The target is a DJ-1/PfpI domain-containing protein from Streptococcus: MKKVLCIIYPNFSLYEITTLTSTLALSFDITIDYVASENSIVVSEDGLSCQPTKTLNQIRIEDYSCVILPGMVNIGPALQDEKLISFLRSLNEQDILIAAISSSGKFQSKSCPAR

The starting binder is a nanobody, numbered sequentially along its chain: QVQLQESGGGLVQAGGSLRVSCAASGRFSSSYTMAWFRQAPGKEREFLAAMRSDGRTDYGDSVRGRFTISRDYAKNSVDLQLDGLRPEDTAVYYCAAFLLEVRGGRLSVEYYWGQGTQVTVSS

A model of the two together, with the target as the first chain:
């Protein structure tokens, strides 16, 4: 069964993704890799210290059925992260499902199919 | 397919103010996040401010309270008002346009840069 890729970055909105990630992991027994551009602690917008499970250069996109892009309270760090931006551009060329969340947006479970 | 042109840079005395503008042309839309950065010689590019498509604004810590981003939809431009300028604000100021969009589960990512405008703050 293919995994789900969840990208995390400074100030990401943990609360926006927790219902989805909990459902995938606990109800459907799907592995989620939490991936950052660097192997260092990522602090969510509400202060939780998160250790990524892998970095962007340690993954193969063909191992995943879906990519989750959380919202964030300040877009500045992401706009400066060239590794993150390059990876996001590479997803344009992939046939993979993207689930993106804005701070004010709604997330639909159909954007990240259970497998 | 978006062209960005900065203007309004120049020489200003410490404590002064300056307004830099970024005009967008080409296949530009209100869906883009517009941002300002700066880069001093020998330093990494620094985020200053962004205005998202929904009007939300974000500021870098070093400039919060001194710089103000605004968007002029009639002129298709984004401006950065620089107040309380200090010699350490001397840099090339760059405009950027960023689009991240998901439609039908497909991602579109665009990121464009202007050529920059020099701001010099004398003591």
């Amino acid at each position: 069964m293919k995994k789900v890729l969840c990208i995390i970055y400074p100030n990401f909105s943990l609360y926006e993704i927790t219902t989805l990630t909990s459902t995938l992991a606990l109800s459907f027994d799907i592995t989620i890799d939490y991936v950052a551009s660097e192997n260092s602690i990522v602090v969510s917008e509400d202060g939780l210290s998160c250790q990524p499970t892998k970095t962007l250069n340690q993954i193969r996109i063909e191992d995943y059925s879906c990519v989750i892009l959380p919202g964030m309270v300040n877009i500045g760090p992401a706009l400066q992260d060239e590794k993150l931006i390059s990876f996001l551009r590479s997803l344009n060329e992939q046939d993979i499902l993207i689930a993106a969340i804005s701070s004010s947006g709604k997330f639909q479970s159909k954007s990240c199919p259970a497998r | 397919q978006v062209q960005l042109q900065e203007s309004g840079g120049g020489l200003v005395q410490a404590g002064g103010s300056l307004r830099v503008s970024c005009a967008a042309s080409g296949r530009f839309s209100s869906s883009y996040t517009m941002a300002w950065f700066r880069q001093a010689p020998g330093k990494e590019r620094e985020f200053l401010a962004a205005m998202r498509s929904d009007g939300r604004t974000d500021y870098g810590d070093s400039v919060r309270g001194r710089f103000t981003i605004s968007r002029d939809y009639a002129k298709n431009s984004v401006d950065l008002q620089l107040d309380g300028l200090r010699p350490e604000d001397t840099a090339v100021y760059y405009c950027a346009a960023f689009l991240l969009e998901v439609r039908g589960g497909r991602l579109s990512v665009e990121y464009y840069w202007g050529q920059g405008t020099q701001v010099t703050v004398s003591s």

The site is largely helical, with target Ile75, Leu79, Ile85, Leu88 and Leu91 forming a nonpolar surface that extends to Ile98 on a strand. The binder's CDR3 covers much of it, CDR2 lies near target Met72 and Asn74, and framework Phe37 and Phe47 meet target Gln80. Every structure and effect here is computed, with no experimental confirmation. Each variant is made from, and compared with, the best design so far, called the template.

## Variant 1

Phe98→Asp gives a loss in predicted affinity. In CDR3, Phe98 rests against target Ile75, Leu79 and Ile85; aspartate keeps only Ile75, and the binder shifts. New salt bridges to target Glu45 apparently cannot offset placing a charge among nonpolar side chains. The template stays.

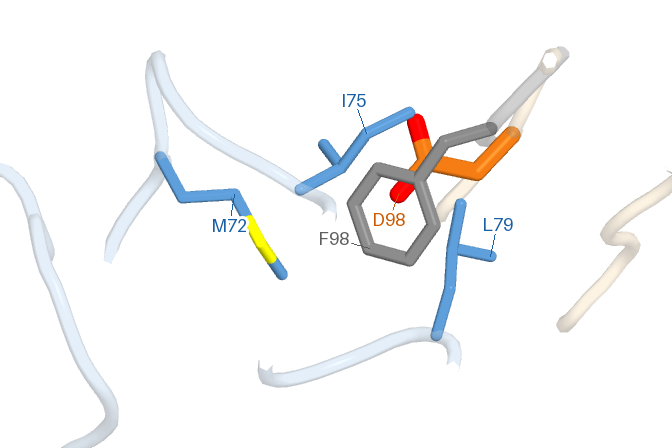
Phe98→Asp (old side chain gray, new orange) near target Met72, Ile75 and Leu79 (blue), with the old binder overlaid on the new pose. The close-ups each come from a single predicted structure, whose polar contacts are dashed; only those that persist from model to model count as bonds in the text.

## Variant 2

Consider Val109→Tyr: computed affinity is greatly lowered. The CDR3 valine lies against target Leu88 and Arg89, with a backbone hydrogen bond to Asn92. Tyrosine yields no reliable complex, perhaps because its polar-tipped ring fits poorly here, and is discarded.

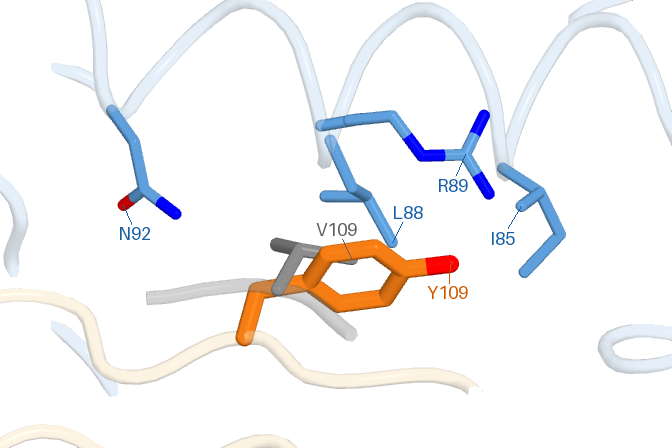
Val109→Tyr beside target Ile85, Leu88, Arg89 and Asn92.

## Variant 3

Carrying Tyr59→Ser/Phe98→Asn/Arg106→Glu, the binder is expected to attach far less firmly. In the template, Tyr59 grazes target Asn74, Phe98 covers nonpolar residues, and Arg106 pairs with target Asp95. The variant cannot be placed with confidence and is dropped. Lost packing and charge repulsion are both plausible causes.

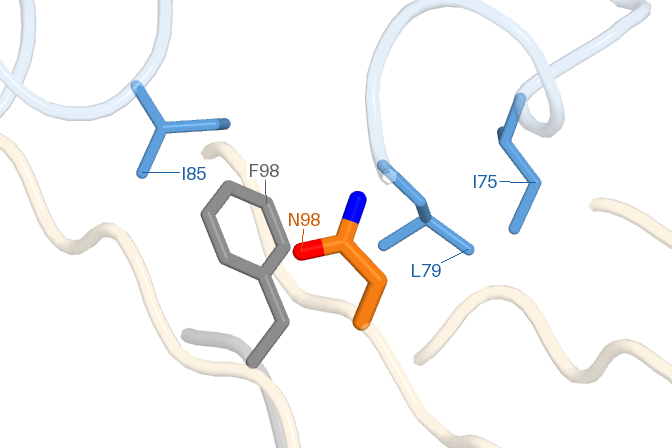
Phe98→Asn with target Ile75, Leu79 and Ile85.

## Variant 4

The Val109→Trp variant is predicted to associate much less readily than the template. No dependable arrangement replaces valine's contacts with target Leu88 and Arg89. The broad indole may be hard to accommodate, and valine stays.

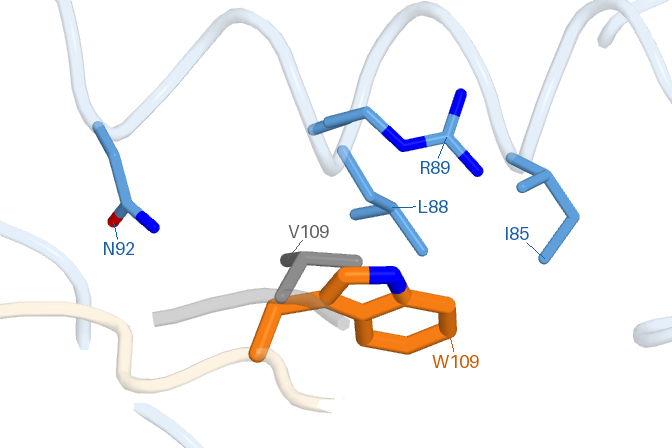
Val109→Trp near target Ile85, Leu88, Arg89 and Asn92.

## Variant 5

Arg52→Trp improves modelled binding. The CDR2 arginine hydrogen-bonds to the backbone of target Met72, whereas tryptophan packs against target Met72, Ile75 and Phe107. Binder Thr33 also reaches Ile75. Burying this nonpolar surface seems to outweigh losing the salt bridge to target Asp95 and a hydrogen bond to target Arg89. This variant becomes the template.

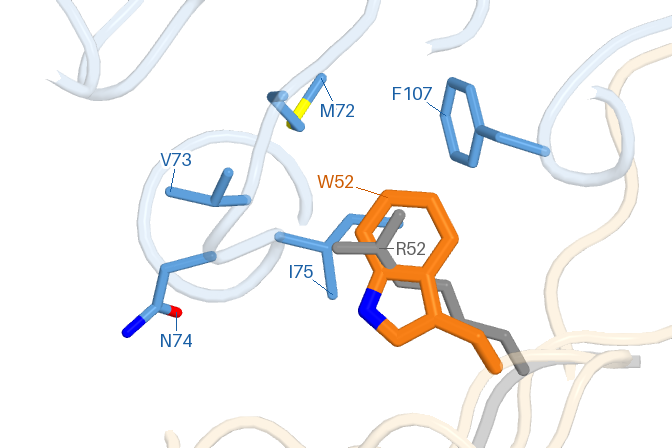
Arg52→Trp among target Met72, Val73, Asn74, Ile75 and Phe107.

## Variant 6

Ser29→Thr/Tyr32→Trp brings a large loss in predicted affinity. Neither CDR1 position touches the target steadily, before or after. Binder Thr33 leaves target Ile75 and binder Arg106 regains target Asp95, which hardly explains the loss. Neither mutation is kept.

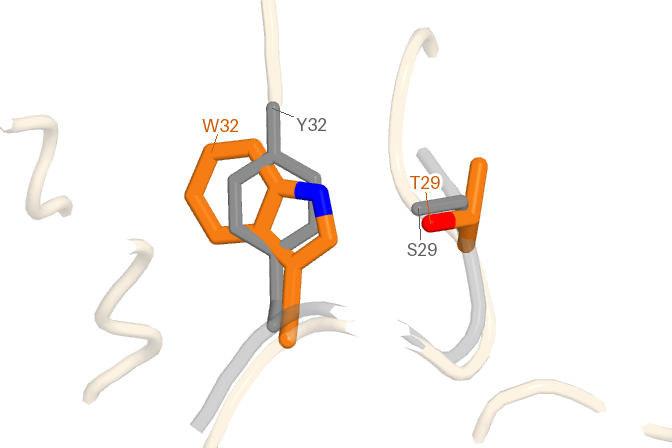
Ser29→Thr/Tyr32→Trp, with no target residue close enough to draw.

## Variant 7

With Trp52→Tyr, computed affinity falls sharply. Tyrosine touches target Gly76 in place of Met72, Ile75 and Phe107. The binder shifts, and its Thr33 and Asp58 lose hold of target Ile75. With these neighbours, the smaller ring may be unable to anchor CDR2. The template keeps tryptophan.

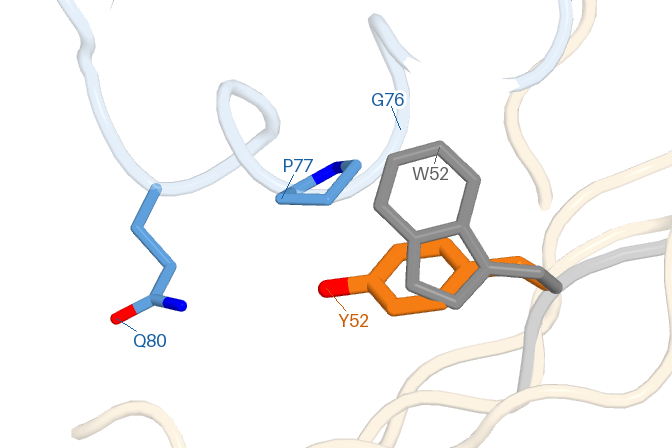
Trp52→Tyr near target Gly76, Pro77 and Gln80, with the old binder overlaid on the new pose.

## Variant 8

Carrying Glu101→Gln, the binder is expected to hold much less firmly. Neither residue makes a steady contact from this CDR3 position. Elsewhere contacts are only gained, with target Val73 and Arg89, so the result is unexplained. Glutamate is retained.

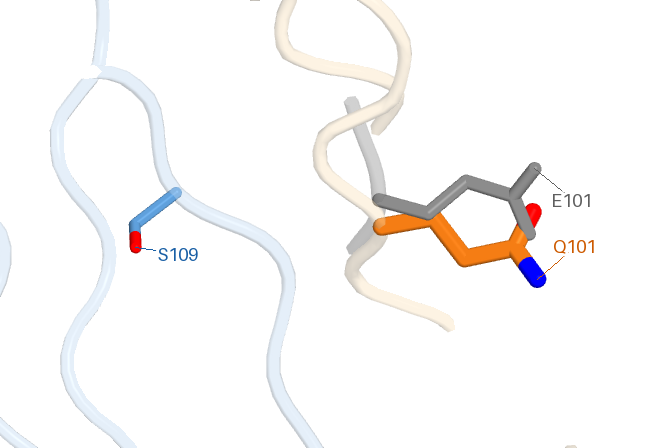
Glu101→Gln near target Ser109.

## Variant 9

The Leu107→Asp/Ser108→Asp variant is predicted to associate far less readily. In CDR3, Leu107 nestles against target Leu88, Leu91 and Ile98, while Ser108 brushes target Asn92. The variant has no convincing pose and is set aside. Adjacent carboxylates would probably be costly to strip of water against this surface.

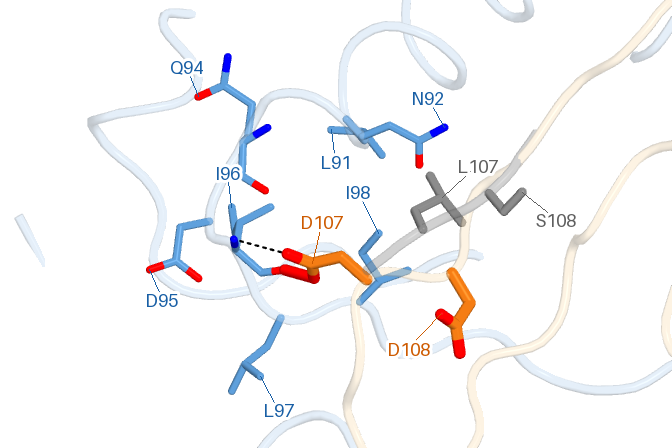
Leu107→Asp/Ser108→Asp beside target Leu91, Asn92, Asp95 and Ile98.

## Variant 10

Asp58→Tyr/Val102→Met/Val109→Ser severely impairs modelled binding. Binder Asp58 hydrogen-bonds to the backbone of target Ile75, and the valines cover target Ile98, Leu88 and Arg89. No reliable complex emerges after mutation, so crowding, a lost hydrogen bond and lost packing cannot be told apart. The template stands.

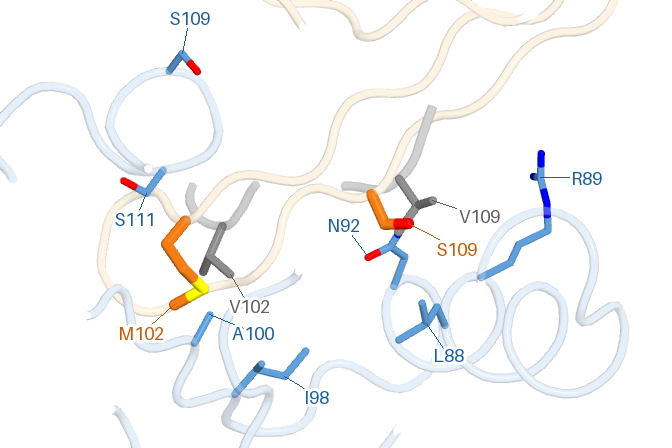
Val102→Met/Val109→Ser with target Leu88, Arg89, Ile98 and Ala100.

## Variant 11

Asp58→Thr/Tyr111→Gly produces a large loss in predicted affinity. Binder Tyr111 lies on target Leu79 and Ile85 and hydrogen-bonds to the Leu79 backbone. Glycine removes that side chain, and threonine may not preserve the bond to target Ile75. Either could leave the pose as uncertain as it is, and neither is kept.

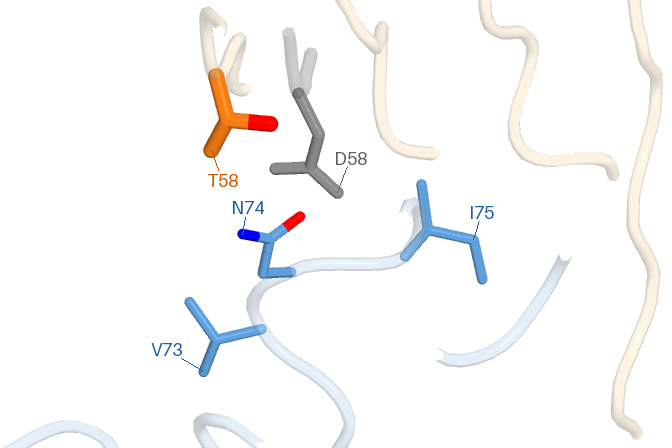
Asp58→Thr beside target Val73, Asn74 and Ile75.

## Variant 12

Consider Asp54→Ser/Leu107→Arg: computed affinity is much lowered. The mutations alter a CDR2 residue hydrogen-bonded to target Ser104 and put a charge where leucine meets target Leu88, Leu91 and Ile98. Both could contribute, but no trustworthy pose is available to judge by. The template is unchanged.

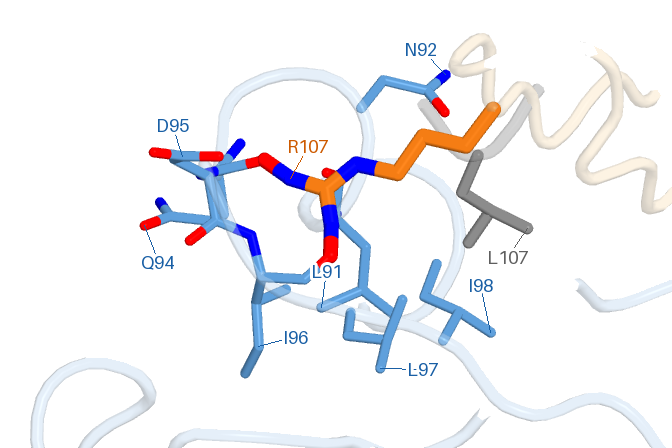
Leu107→Arg near target Leu91, Asn92, Asp95 and Ile98.

## Variant 13

Carrying Tyr59→Leu/Tyr111→His, the binder is expected to attach less firmly. Position 59 loses a backbone hydrogen bond to target Asn74. His111 makes one to target Arg89 but gives up tyrosine's contacts with Leu79 and Ile85. Binder Arg56 also approaches the like charge of target Lys106. Reduced packing and repulsion may both matter, and the variant is dropped.

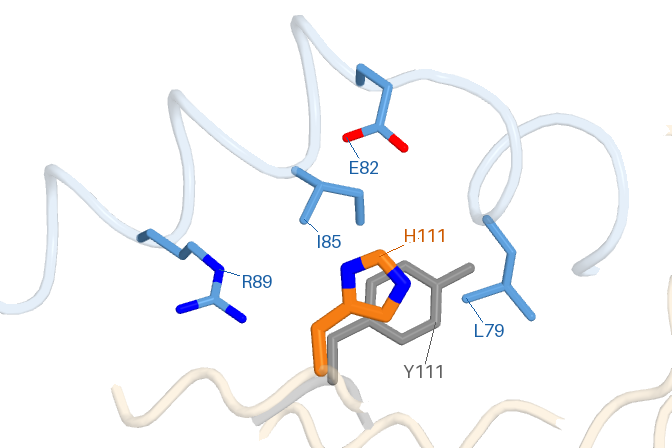
Tyr111→His with target Leu79, Glu82, Ile85 and Arg89.

## Variant 14

The Leu107→Tyr/Val109→Phe variant is predicted to associate more readily. Tyr107 keeps contact with target Leu91 and Ile98, adds Asn92, and hydrogen-bonds to the Leu88 backbone. Phe109 retains target Leu88 and Arg89, reaches Ile85, and makes a backbone hydrogen bond to Asn92.

Size alone therefore seems not to explain the earlier losses at binder position 109. A ring without polar groups may suit it, or Tyr107 may help it fit. The mutations enter the template together, their separate contributions unknown.

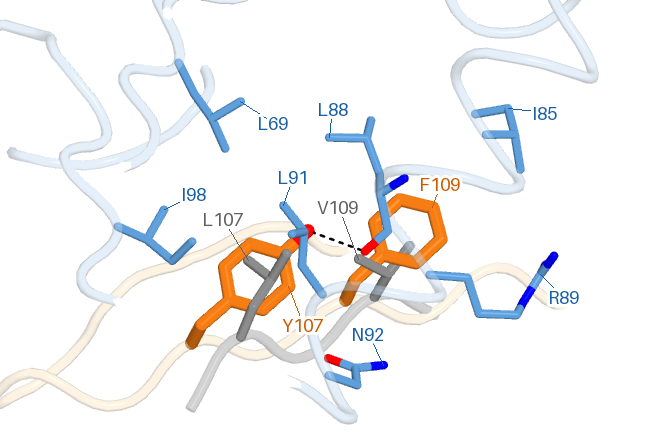
Leu107→Tyr/Val109→Phe against target Ile85, Leu88, Arg89, Leu91, Asn92 and Ile98.

## Variant 15

Trp52→Tyr/Arg56→Asp/Phe98→Leu improves modelled binding. Where Arg56 only skims target Val73, Asp56 forms a salt bridge with target Lys106. Tyr52 keeps tryptophan's packing against target Ile75, hydrogen-bonds to its backbone, and touches Lys106. Leu98 relinquishes target Ile75 but retains Leu79 and Phe107. Binder Ser31 and Ser53 gain hydrogen bonds to target Ser109 and Lys110, respectively.

Trp52→Tyr fares badly alone in an earlier template, so its effect appears to depend on its surroundings, perhaps including the new charge pair. All three mutations are carried forward, and none can be credited alone.

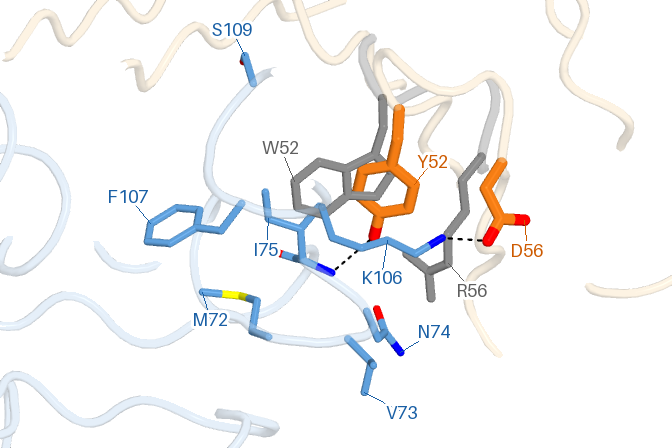
Trp52→Tyr/Arg56→Asp near target Val73, Ile75, Lys106 and Phe107.

## Variant 16

Asp56→Tyr/Tyr107→Ser/Phe109→Tyr gives a large loss in predicted affinity. The mutations remove the charge paired with target Lys106, strip the ring from target Leu91 and Ile98, and add a hydroxyl near target Ile85 and Leu88. Any of these could be harmful. The variant has no reliable pose and is discarded.

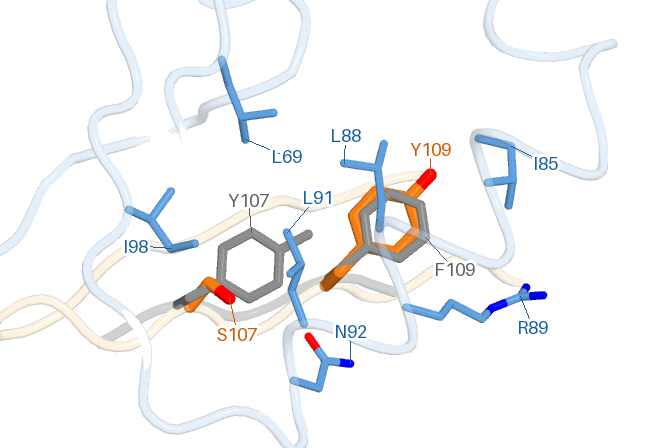
Tyr107→Ser/Phe109→Tyr with target Ile85, Leu88, Leu91 and Ile98.

## Variant 17

With Tyr107→Asp, computed affinity is greatly lowered. Aspartate touches target Ile98 and hydrogen-bonds to its backbone, but loses tyrosine's contacts with Leu88, Leu91 and Asn92. Binder Leu100 also leaves target Leu69. A polar bond apparently cannot replace the ring's coverage, and tyrosine stays.

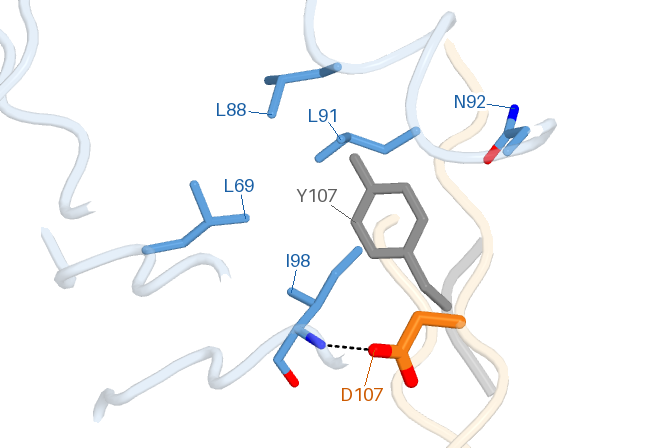
Tyr107→Asp among target Leu69, Leu88, Leu91, Asn92 and Ile98.

## The resulting binder

The best design is variant 15, which carries Arg52→Tyr/Arg56→Asp/Phe98→Leu/Leu107→Tyr/Val109→Phe and is predicted to bind far better than the starting nanobody: QVQLQESGGGLVQAGGSLRVSCAASGRFSSSYTMAWFRQAPGKEREFLAAMYSDGDTDYGDSVRGRFTISRDYAKNSVDLQLDGLRPEDTAVYYCAALLLEVRGGRYSFEYYWGQGTQVTVSS

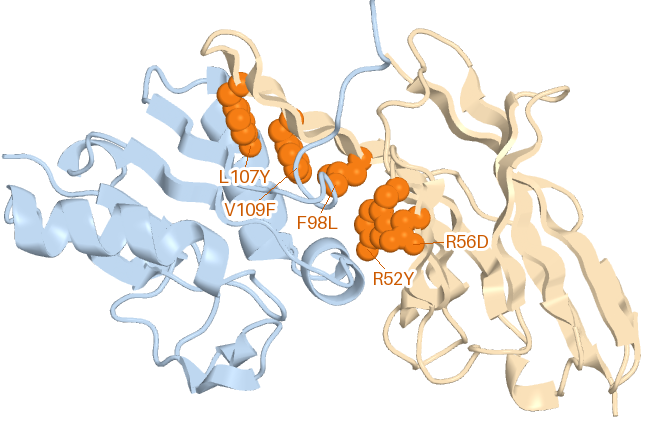
The final complex, with the target pale blue, the binder pale orange and the side chains that differ from the start as orange spheres.

The predictions favor a CDR3 that covers the target's nonpolar surface from Leu79 to Ile98. That means a hydrophobic residue at binder position 98, either leucine or phenylalanine, together with Tyr107, Phe109 and Tyr111. The tyrosines combine packing with hydrogen bonds to the target backbone, while binder Leu100, Val102, Phe37 and Phe47 extend the coverage. In CDR2, the predictions favor an aromatic residue at position 52 against target Ile75: tryptophan as a lone mutation, or tyrosine alongside Leu98 and an Asp56 that pairs with target Lys106.

They disfavor charged or small polar residues at binder positions 98 and 107, tyrosine or tryptophan at 109, and the tested combinations that replace Asp58 or Tyr111. They also favor leaving binder Glu101 and the Ser29 and Tyr32 pair intact, although the contacts do not explain the losses when these are mutated.